Student: The target is a bacterial ferritin Dps family protein: MTSDYVRETENGSESSTGLSVHAMPEISGELRRLLADVFGLYLKTKSFHWHMTGRHFRDYHLFLDEHATQIFAMTDAIAERARKLGGATLRSIGDIARHQRFADNDDAQLSPGDMLSELRDDNTGLVRFLRGAHGVCDKHGDVATTSLIETWIDETERRAWFLSEIASEA

The starting design is a 76-residue minibinder: DAEKIYQKLNKLLRVVRHLVFASFAGDDPKDVKKGAKKAKKQLKKLIKKLDKNKGDDSYKRARKLAKRIEKLLKKI

Computed backbone of the complex, before any changes:
């Protein structure tokens, strides 16, 4: 729905953010899905951190906590960017569950190698989602959101790289 | 044996998870459809082998993994 202010200023005015009226719902939708993904991945990473065992326990336990910290740090920036654009964002654990694109894994019998392999693939999947969101934002000229996403892509690729090197040996 | 089937299911799980991620990202839709069909056929064959060993606890992890792959394929 176009606001009455935008309709009243039809002489080439865009929304208050400088984006087209079609951009904000699309970008906010992408950010909402990413936020759910990031929360889901955070919890899974913490769960594997809590349940980590084995001969490399100290290394993997600390390593996954570092990854969880990096992932959690994205949440506020994603949510606030959506709010700056005038979009709503997630309100509950139920919203996370409904919007995340990752599958939970509650298996109590996962080996350390299975945990690392799962997280490697999830971080690779997050890169794909970030690239998709980047394309939507770039199409609409939302340079502030693309700048954030580009940073997150590099950080996520680094997590995937570290996990890949460790999982190949595990 | 159970270990060989489990390893085949792990390889299939990796393929299917990448197809799910690509599907959600809107990437390569024709390749995703082809890959999903191939994965379903592979899974069906492996499930038949698991069914021949129904009740054998050494196949428990493989049966669990097969169910997970089946759920993932439904998301495509």
């Amino acid at each position: 729905m176009t606001s009455d202010y935008v309709r009243e200023t039809e002489n080439g005015s865009e929304s208050s953010t400088g984006l087209s009226v079609h951009a904000m719902p699309e970008i906010s939708g992408e950010l909402r899905r990413l936020l759910a993904d990031v929360f889901g991945l955070y919890l899974k990473t913490k769960s594997f951190h809590w349940h980590m065992t084995g001969r490399h326990f100290r290394d993997y336990h600390l390593f996954l906590d570092e990854h969880a910290t990096q992932i959690f740090a994205m949440t506020d920036a994603i949510a606030e960017r959506a709010r700056k654009l005038g979009g709503a964002t997630l309100r509950s654990i139920g919203d996370i569950a409904r919007h995340q694109r990752f599958a939970d894994n509650d298996d109590a019998q996962l080996s350390p190698g299975d945990m690392l392999s799962e997280l490697r693939d999830d971080n690779t999947g997050l890169v794909r989602f970030l690239r998709g969101a980047h394309g939507v934002c770039d199409k609409h000229g939302d340079v502030a959101t693309t700048s954030l996403i580009e940073t997150w892509i590099d950080e996520t690729e680094r997590r995937a790289w570290f996990l890949s090197e460790i999982a190949s040996e595990a | 044996d159970a270990e060989k089937i489990y390893q085949k299911l792990n390889k299939l799980l990796r393929v299917v998870r990448h197809l799910v991620f690509a599907s959600f990202a809107g990437d390569d839709p024709k390749d995703v459809k082809k890959g999903a069909k191939k994965a379903k056929k592979q899974l069906k064959k492996l499930i038949k082998k698991l069914d021949k060993n129904k009740g054998d606890d050494s196949y428990k992890r493989a049966r669990k993994l097969a169910k997970r792959i089946e759920k993932l394929l439904k998301k495509i």

How does it sit?

Tutor: On the binder's first helix, F21 lies against target F102, D121, G125 and F129, and F24 against target R101 and F129. Binder R14 forms a salt bridge with target D121, and R17 with target D121 and D122. Binder loop residue D27 pairs with target R128, while third-helix R61, K64 and R68 pair with target D114, D107 and E118. All structures and binding effects here come from computation, not measurement.

Student: Is the binder improved by F to L at position 21, F to I at 24 and L to V at 72?

Tutor: It appears not; predicted binding worsens greatly. No reliable pose emerges. Losing both rings beside target F129 may be responsible, though no replacement is isolated. The start remains our template, the best design so far.

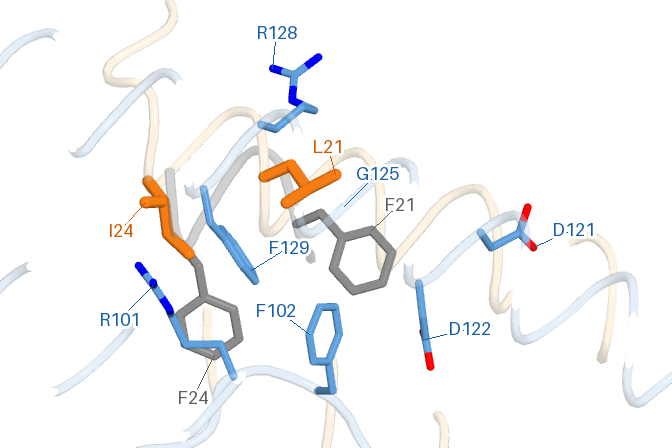
F to L at position 21 and F to I at 24 near target F102 and F129, with old side chains gray, new ones orange and target residues blue. In every panel, a dashed line is a polar contact in that particular model; only those that persist from model to model count as bonds in the text.

Student: Is N to R at position 10 with H to M at 18 stronger, weaker or unchanged?

Tutor: About unchanged in the prediction, so the template stays. Binder R10 gains a salt bridge to target D114, and M18 rests on target D121, which H18 only grazed. Binder A25 leaves target R128, perhaps offsetting this.

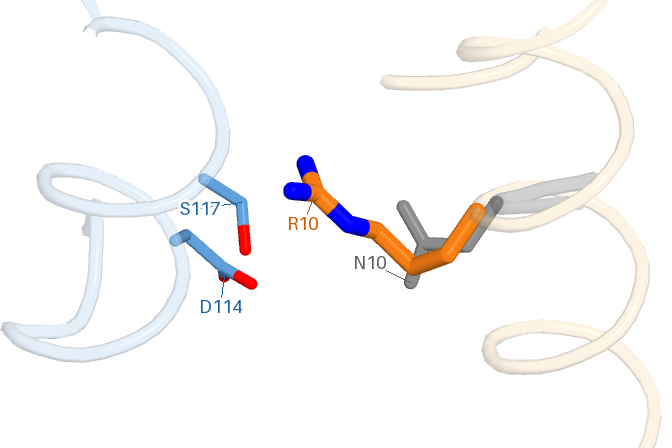
N to R at position 10, near target D114 and S117.

Student: Does a candidate with Y to Q at position 6, F to L at 21 and R to H at 68 beat the template?

Tutor: No, predicted binding declines sharply. Binder L21 reaches target F102 and F129 but not D121 or G125, suggesting leucine underfills the site. Salt bridges to target E118 and D121 also disappear.

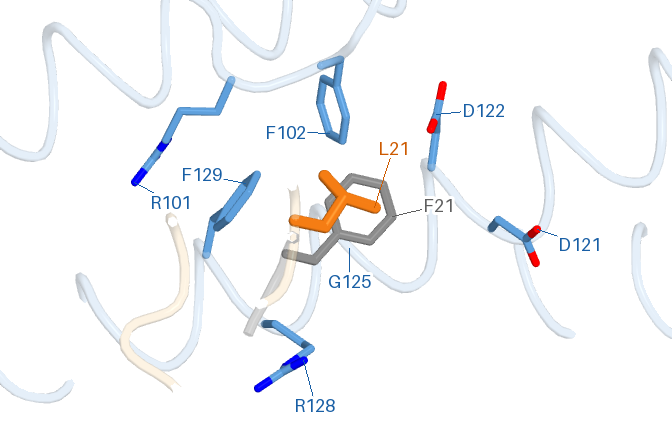
F to L at position 21, near target F102, G125 and F129.

Student: Do R to H at position 14, F to L at 24 and D to E at 27 hurt?

Tutor: No, they help predicted binding, and this becomes the template. Binder H14 hydrogen-bonds to target R120 and D121, plausibly relieving repulsion between the old arginine and R120. Binder L24 and E27 keep their predecessors' partners.

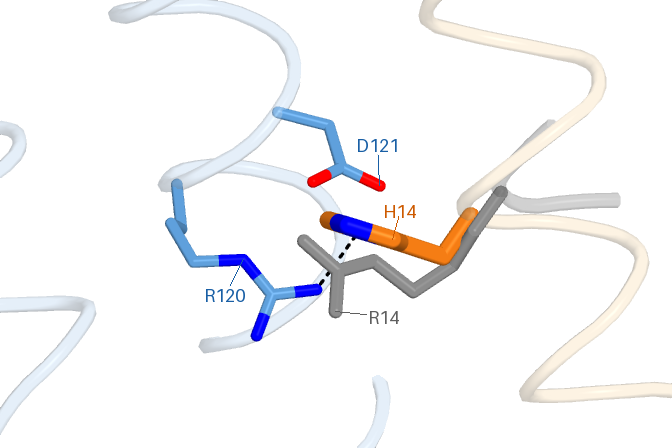
R to H at position 14, near target R120 and D121.

Student: Which way, if any, do L to I at position 24, A to W at 25 and R to V at 68 move binding?

Tutor: Steeply downward in the prediction, with no dependable pose. Tryptophan may crowd target F129 where alanine fitted, and valine cannot keep the salt bridge to target E118.

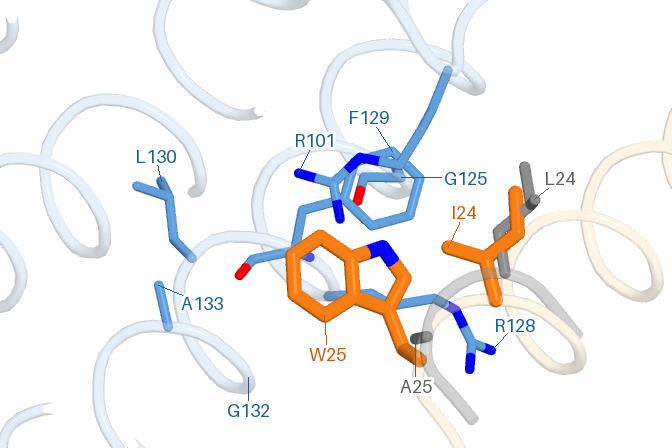
A to W at position 25 and L to I at 24, overlaid on the earlier pose near target R101 and F129.

Student: Is binding preserved with R to M at position 17 and A to S at 25?

Tutor: No, predicted binding is greatly reduced, and the placement becomes uncertain. Binder R17 bridged target E118, D121 and D122, an acidic cluster that neutral methionine probably cannot satisfy. Serine also brings polarity beside target F129.

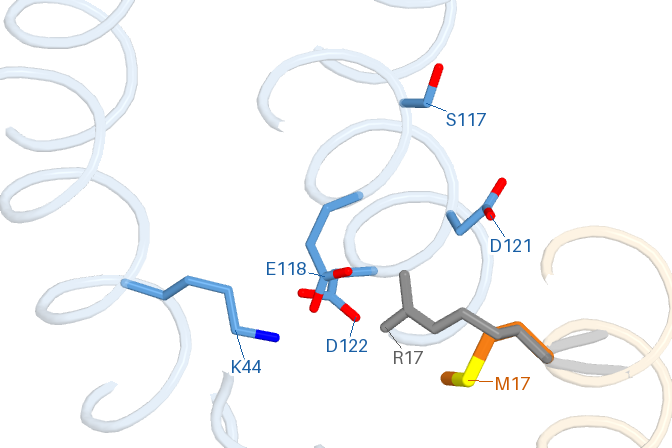
R to M at position 17, overlaid on the earlier pose near target E118, D121 and D122.

Student: Is the binder improved by E to Y at position 27 and K to F at 75?

Tutor: It appears not; modelled binding is far worse, without a convincing pose. Tyrosine removes the charge that paired with target R128. Binder K75 had no steady partner, so contacts cannot explain its share.

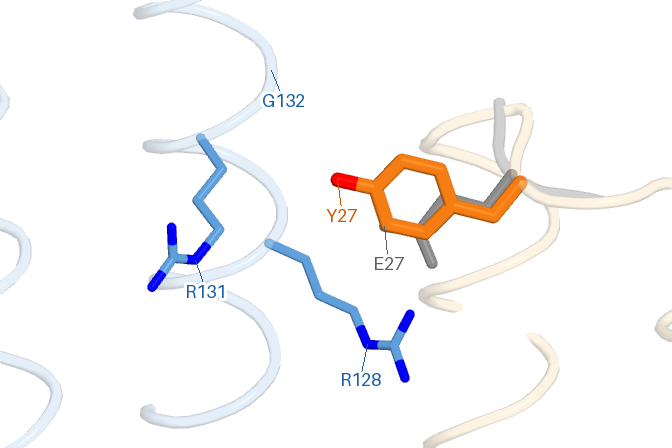
E to Y at position 27, overlaid on the earlier pose near target R128.

Student: How would you sort H to R at position 14, H to M at 18 and F to I at 21: stronger, weaker or unchanged?

Tutor: Much weaker, as computed. Binder R14 again puts positive charge beside target R120, and M18 shifts from target T124 to D121. Binder I21 loses the ring's contacts with target D121 and D122, again suggesting poor filling.

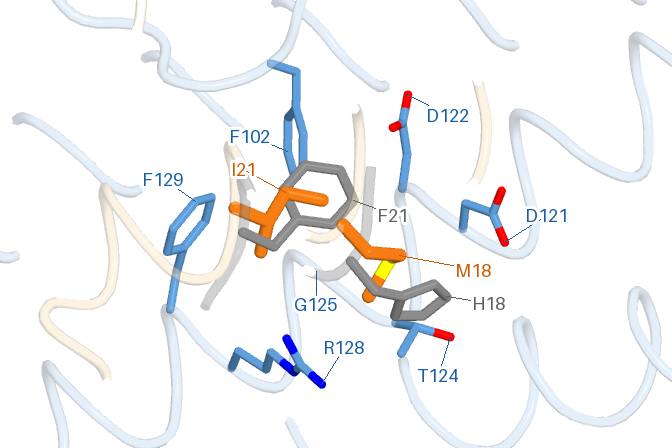
F to I at position 21 and H to M at 18, near target F102, D121 and T124.

Student: Compared with the template, do N to R at position 10, H to M at 18 and K to R at 75 improve binding?

Tutor: Yes, predicted binding improves, and all three carry forward. Binder R10 bridges target D114, M18 covers target D121 as well as T124, and R75 gains a hydrogen bond to target R101's backbone. The first two replacements made little difference earlier, which points toward R75, but the template has changed too.

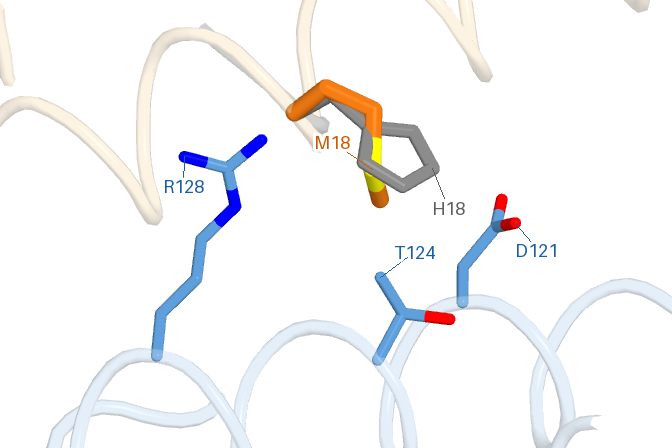
H to M at position 18, near target D121, T124 and R128.

Student: Do R to A at position 68 and L to V at 72 hurt?

Tutor: No, predicted binding is essentially unchanged, and the template stays. The salt bridge from position 68 to target E118 goes, as does a glancing contact with target A103, so both seem dispensable here.

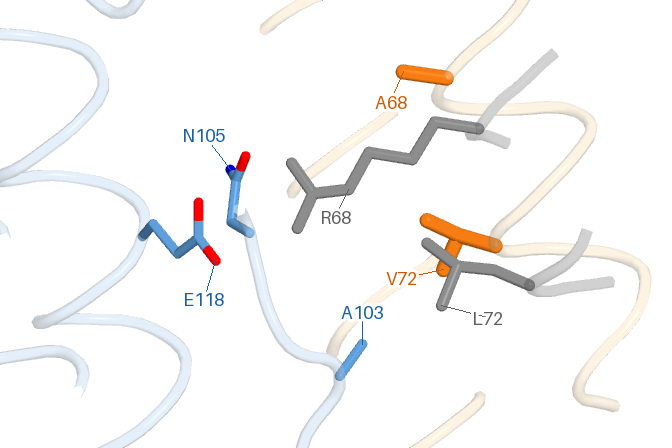
R to A at position 68 and L to V at 72, near target A103 and E118.

Student: In what direction do Q to K at position 7, K to E at 64 and I to V at 69 move binding?

Tutor: Predicted binding stays about level, so this candidate is set aside. Binder E64 faces target D107 with like charge instead of a salt bridge, but binder R61 picks up target D107 and Q109, perhaps compensating. The other two positions make no lasting contact.

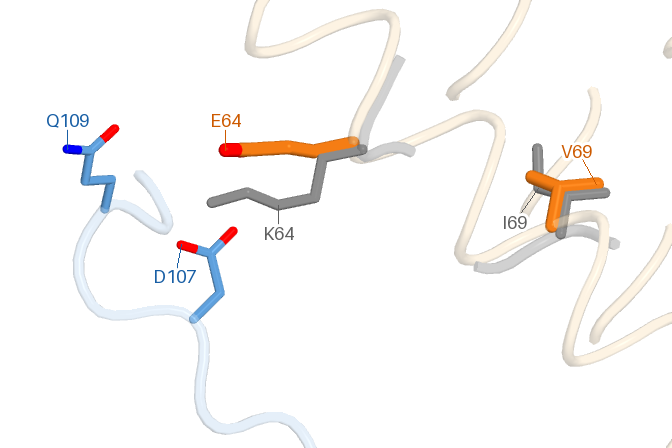
K to E at position 64 and I to V at 69, with target D107 and Q109.

Student: Is binding preserved with R to L at position 17, A to V at 22 and R to H at 75?

Tutor: No, it is predicted to fall heavily, and no pose is trustworthy. Again the target's acidic cluster loses binder R17, a likely cause. Valine might also crowd target R128, and histidine might not reach target R101.

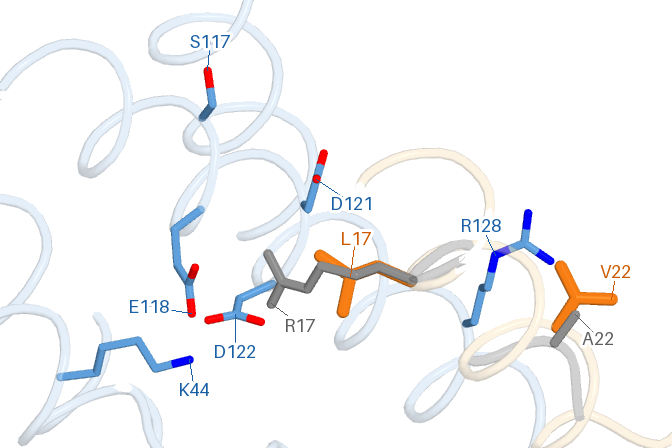
R to L at position 17 and A to V at 22, overlaid on the earlier pose near target D121, D122 and R128.

Student: Is the binder improved by L to M at position 24, E to R at 27 and R to D at 68?

Tutor: It appears not; expected binding worsens greatly. Binder M24 retains leucine's contacts, but the charge reversals break salt bridges to target R128 and E118. Since alanine was tolerated at 68, introducing like charges may cost more than losing a bridge.

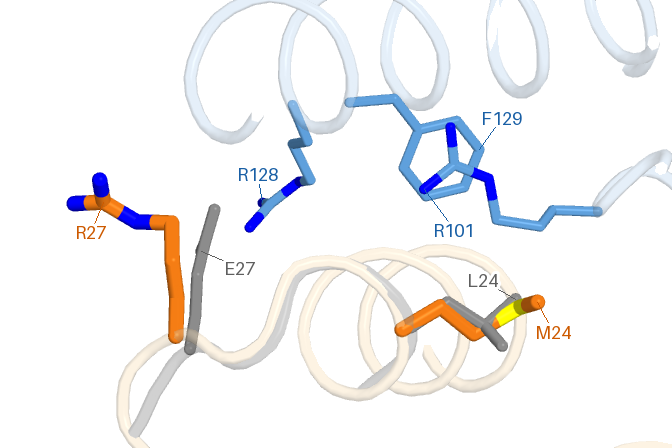
L to M at position 24 and E to R at 27, near target R101, R128 and F129.

Student: Where does Y to L at position 6 with A to S at 22 belong: stronger, weaker or unchanged?

Tutor: Stronger in the prediction, making it the template. Serine's hydroxyl hydrogen-bonds to target R128, which alanine only brushed. That arginine also bonds to binder M18's backbone and gives up its bridge to binder E27. Binder L6 loses tyrosine's hydrogen bond to target D114, while binder R61 gains target D107 and Q109. Serine is a plausible contributor, though not isolated.

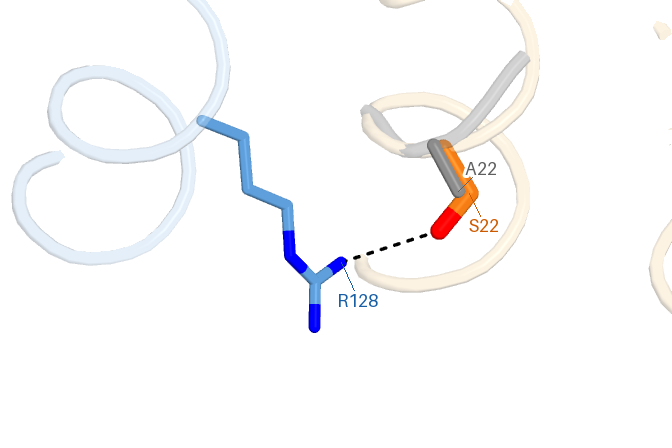
A to S at position 22, beside target R128.

Student: Does the candidate with M to Q at position 18, A to L at 25 and E to I at 27 outdo the template?

Tutor: No, predicted binding declines. Binder Q18 adds a hydrogen bond to target R128 but loses methionine's packing against target D121, and I27 stays marginal. Binder L25 presses against target R128 and F129, possibly shifting the fit, as binder F21 and R61 lose contacts.

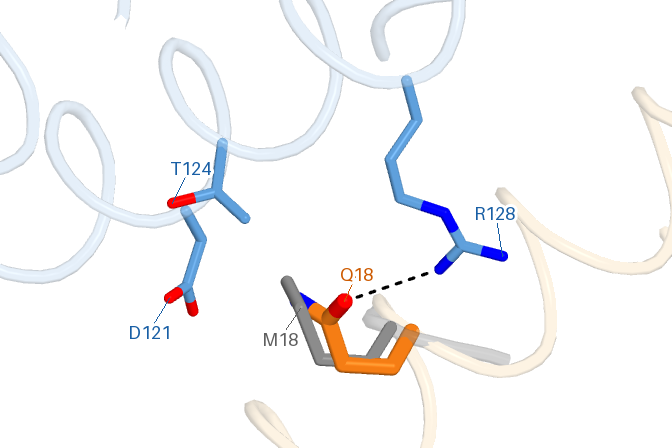
M to Q at position 18, near target D121, T124 and R128.

Student: Which design is best overall?

Tutor: The template that gained L6 and S22, predicted to bind far better than the start, with a confidently modelled interface: DAEKILQKLRKLLHVVRMLVFSSLAGEDPKDVKKGAKKAKKQLKKLIKKLDKNKGDDSYKRARKLAKRIEKLLKRI

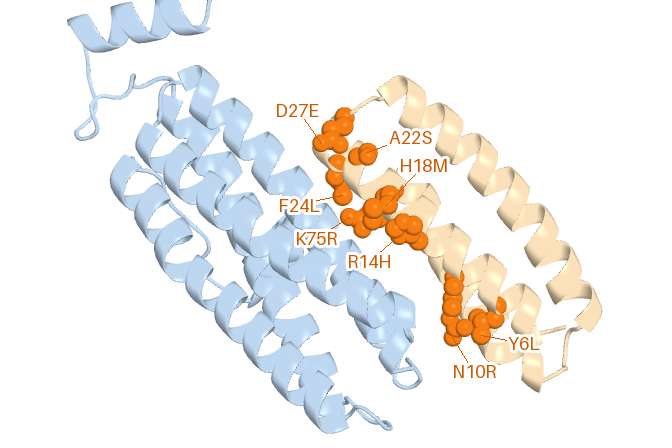
The whole final complex, with the target pale blue, the binder pale orange and side chains differing from the start as orange spheres.

Student: What does this target want from a binder?

Tutor: Replacements came in groups, so individual roles are inferred. The predictions favor a first helix carrying arginine at 17 for target E118, D121 and D122, phenylalanine at 21 against target F102, G125 and F129, and a hydrophobic residue such as leucine at 24.

Around that core, they favor binder R10 for target D114, H14 and M18 at target D121, a small hydroxyl at 22 for target R128, and R75 for target R101's backbone. The salt bridges from binder positions 64 and 68 look negotiable.

They disfavor candidates that remove the charge at 17, put a smaller aliphatic residue at 21, add bulk at 25, or replace the acid at 27 with a hydrophobic or positive side chain.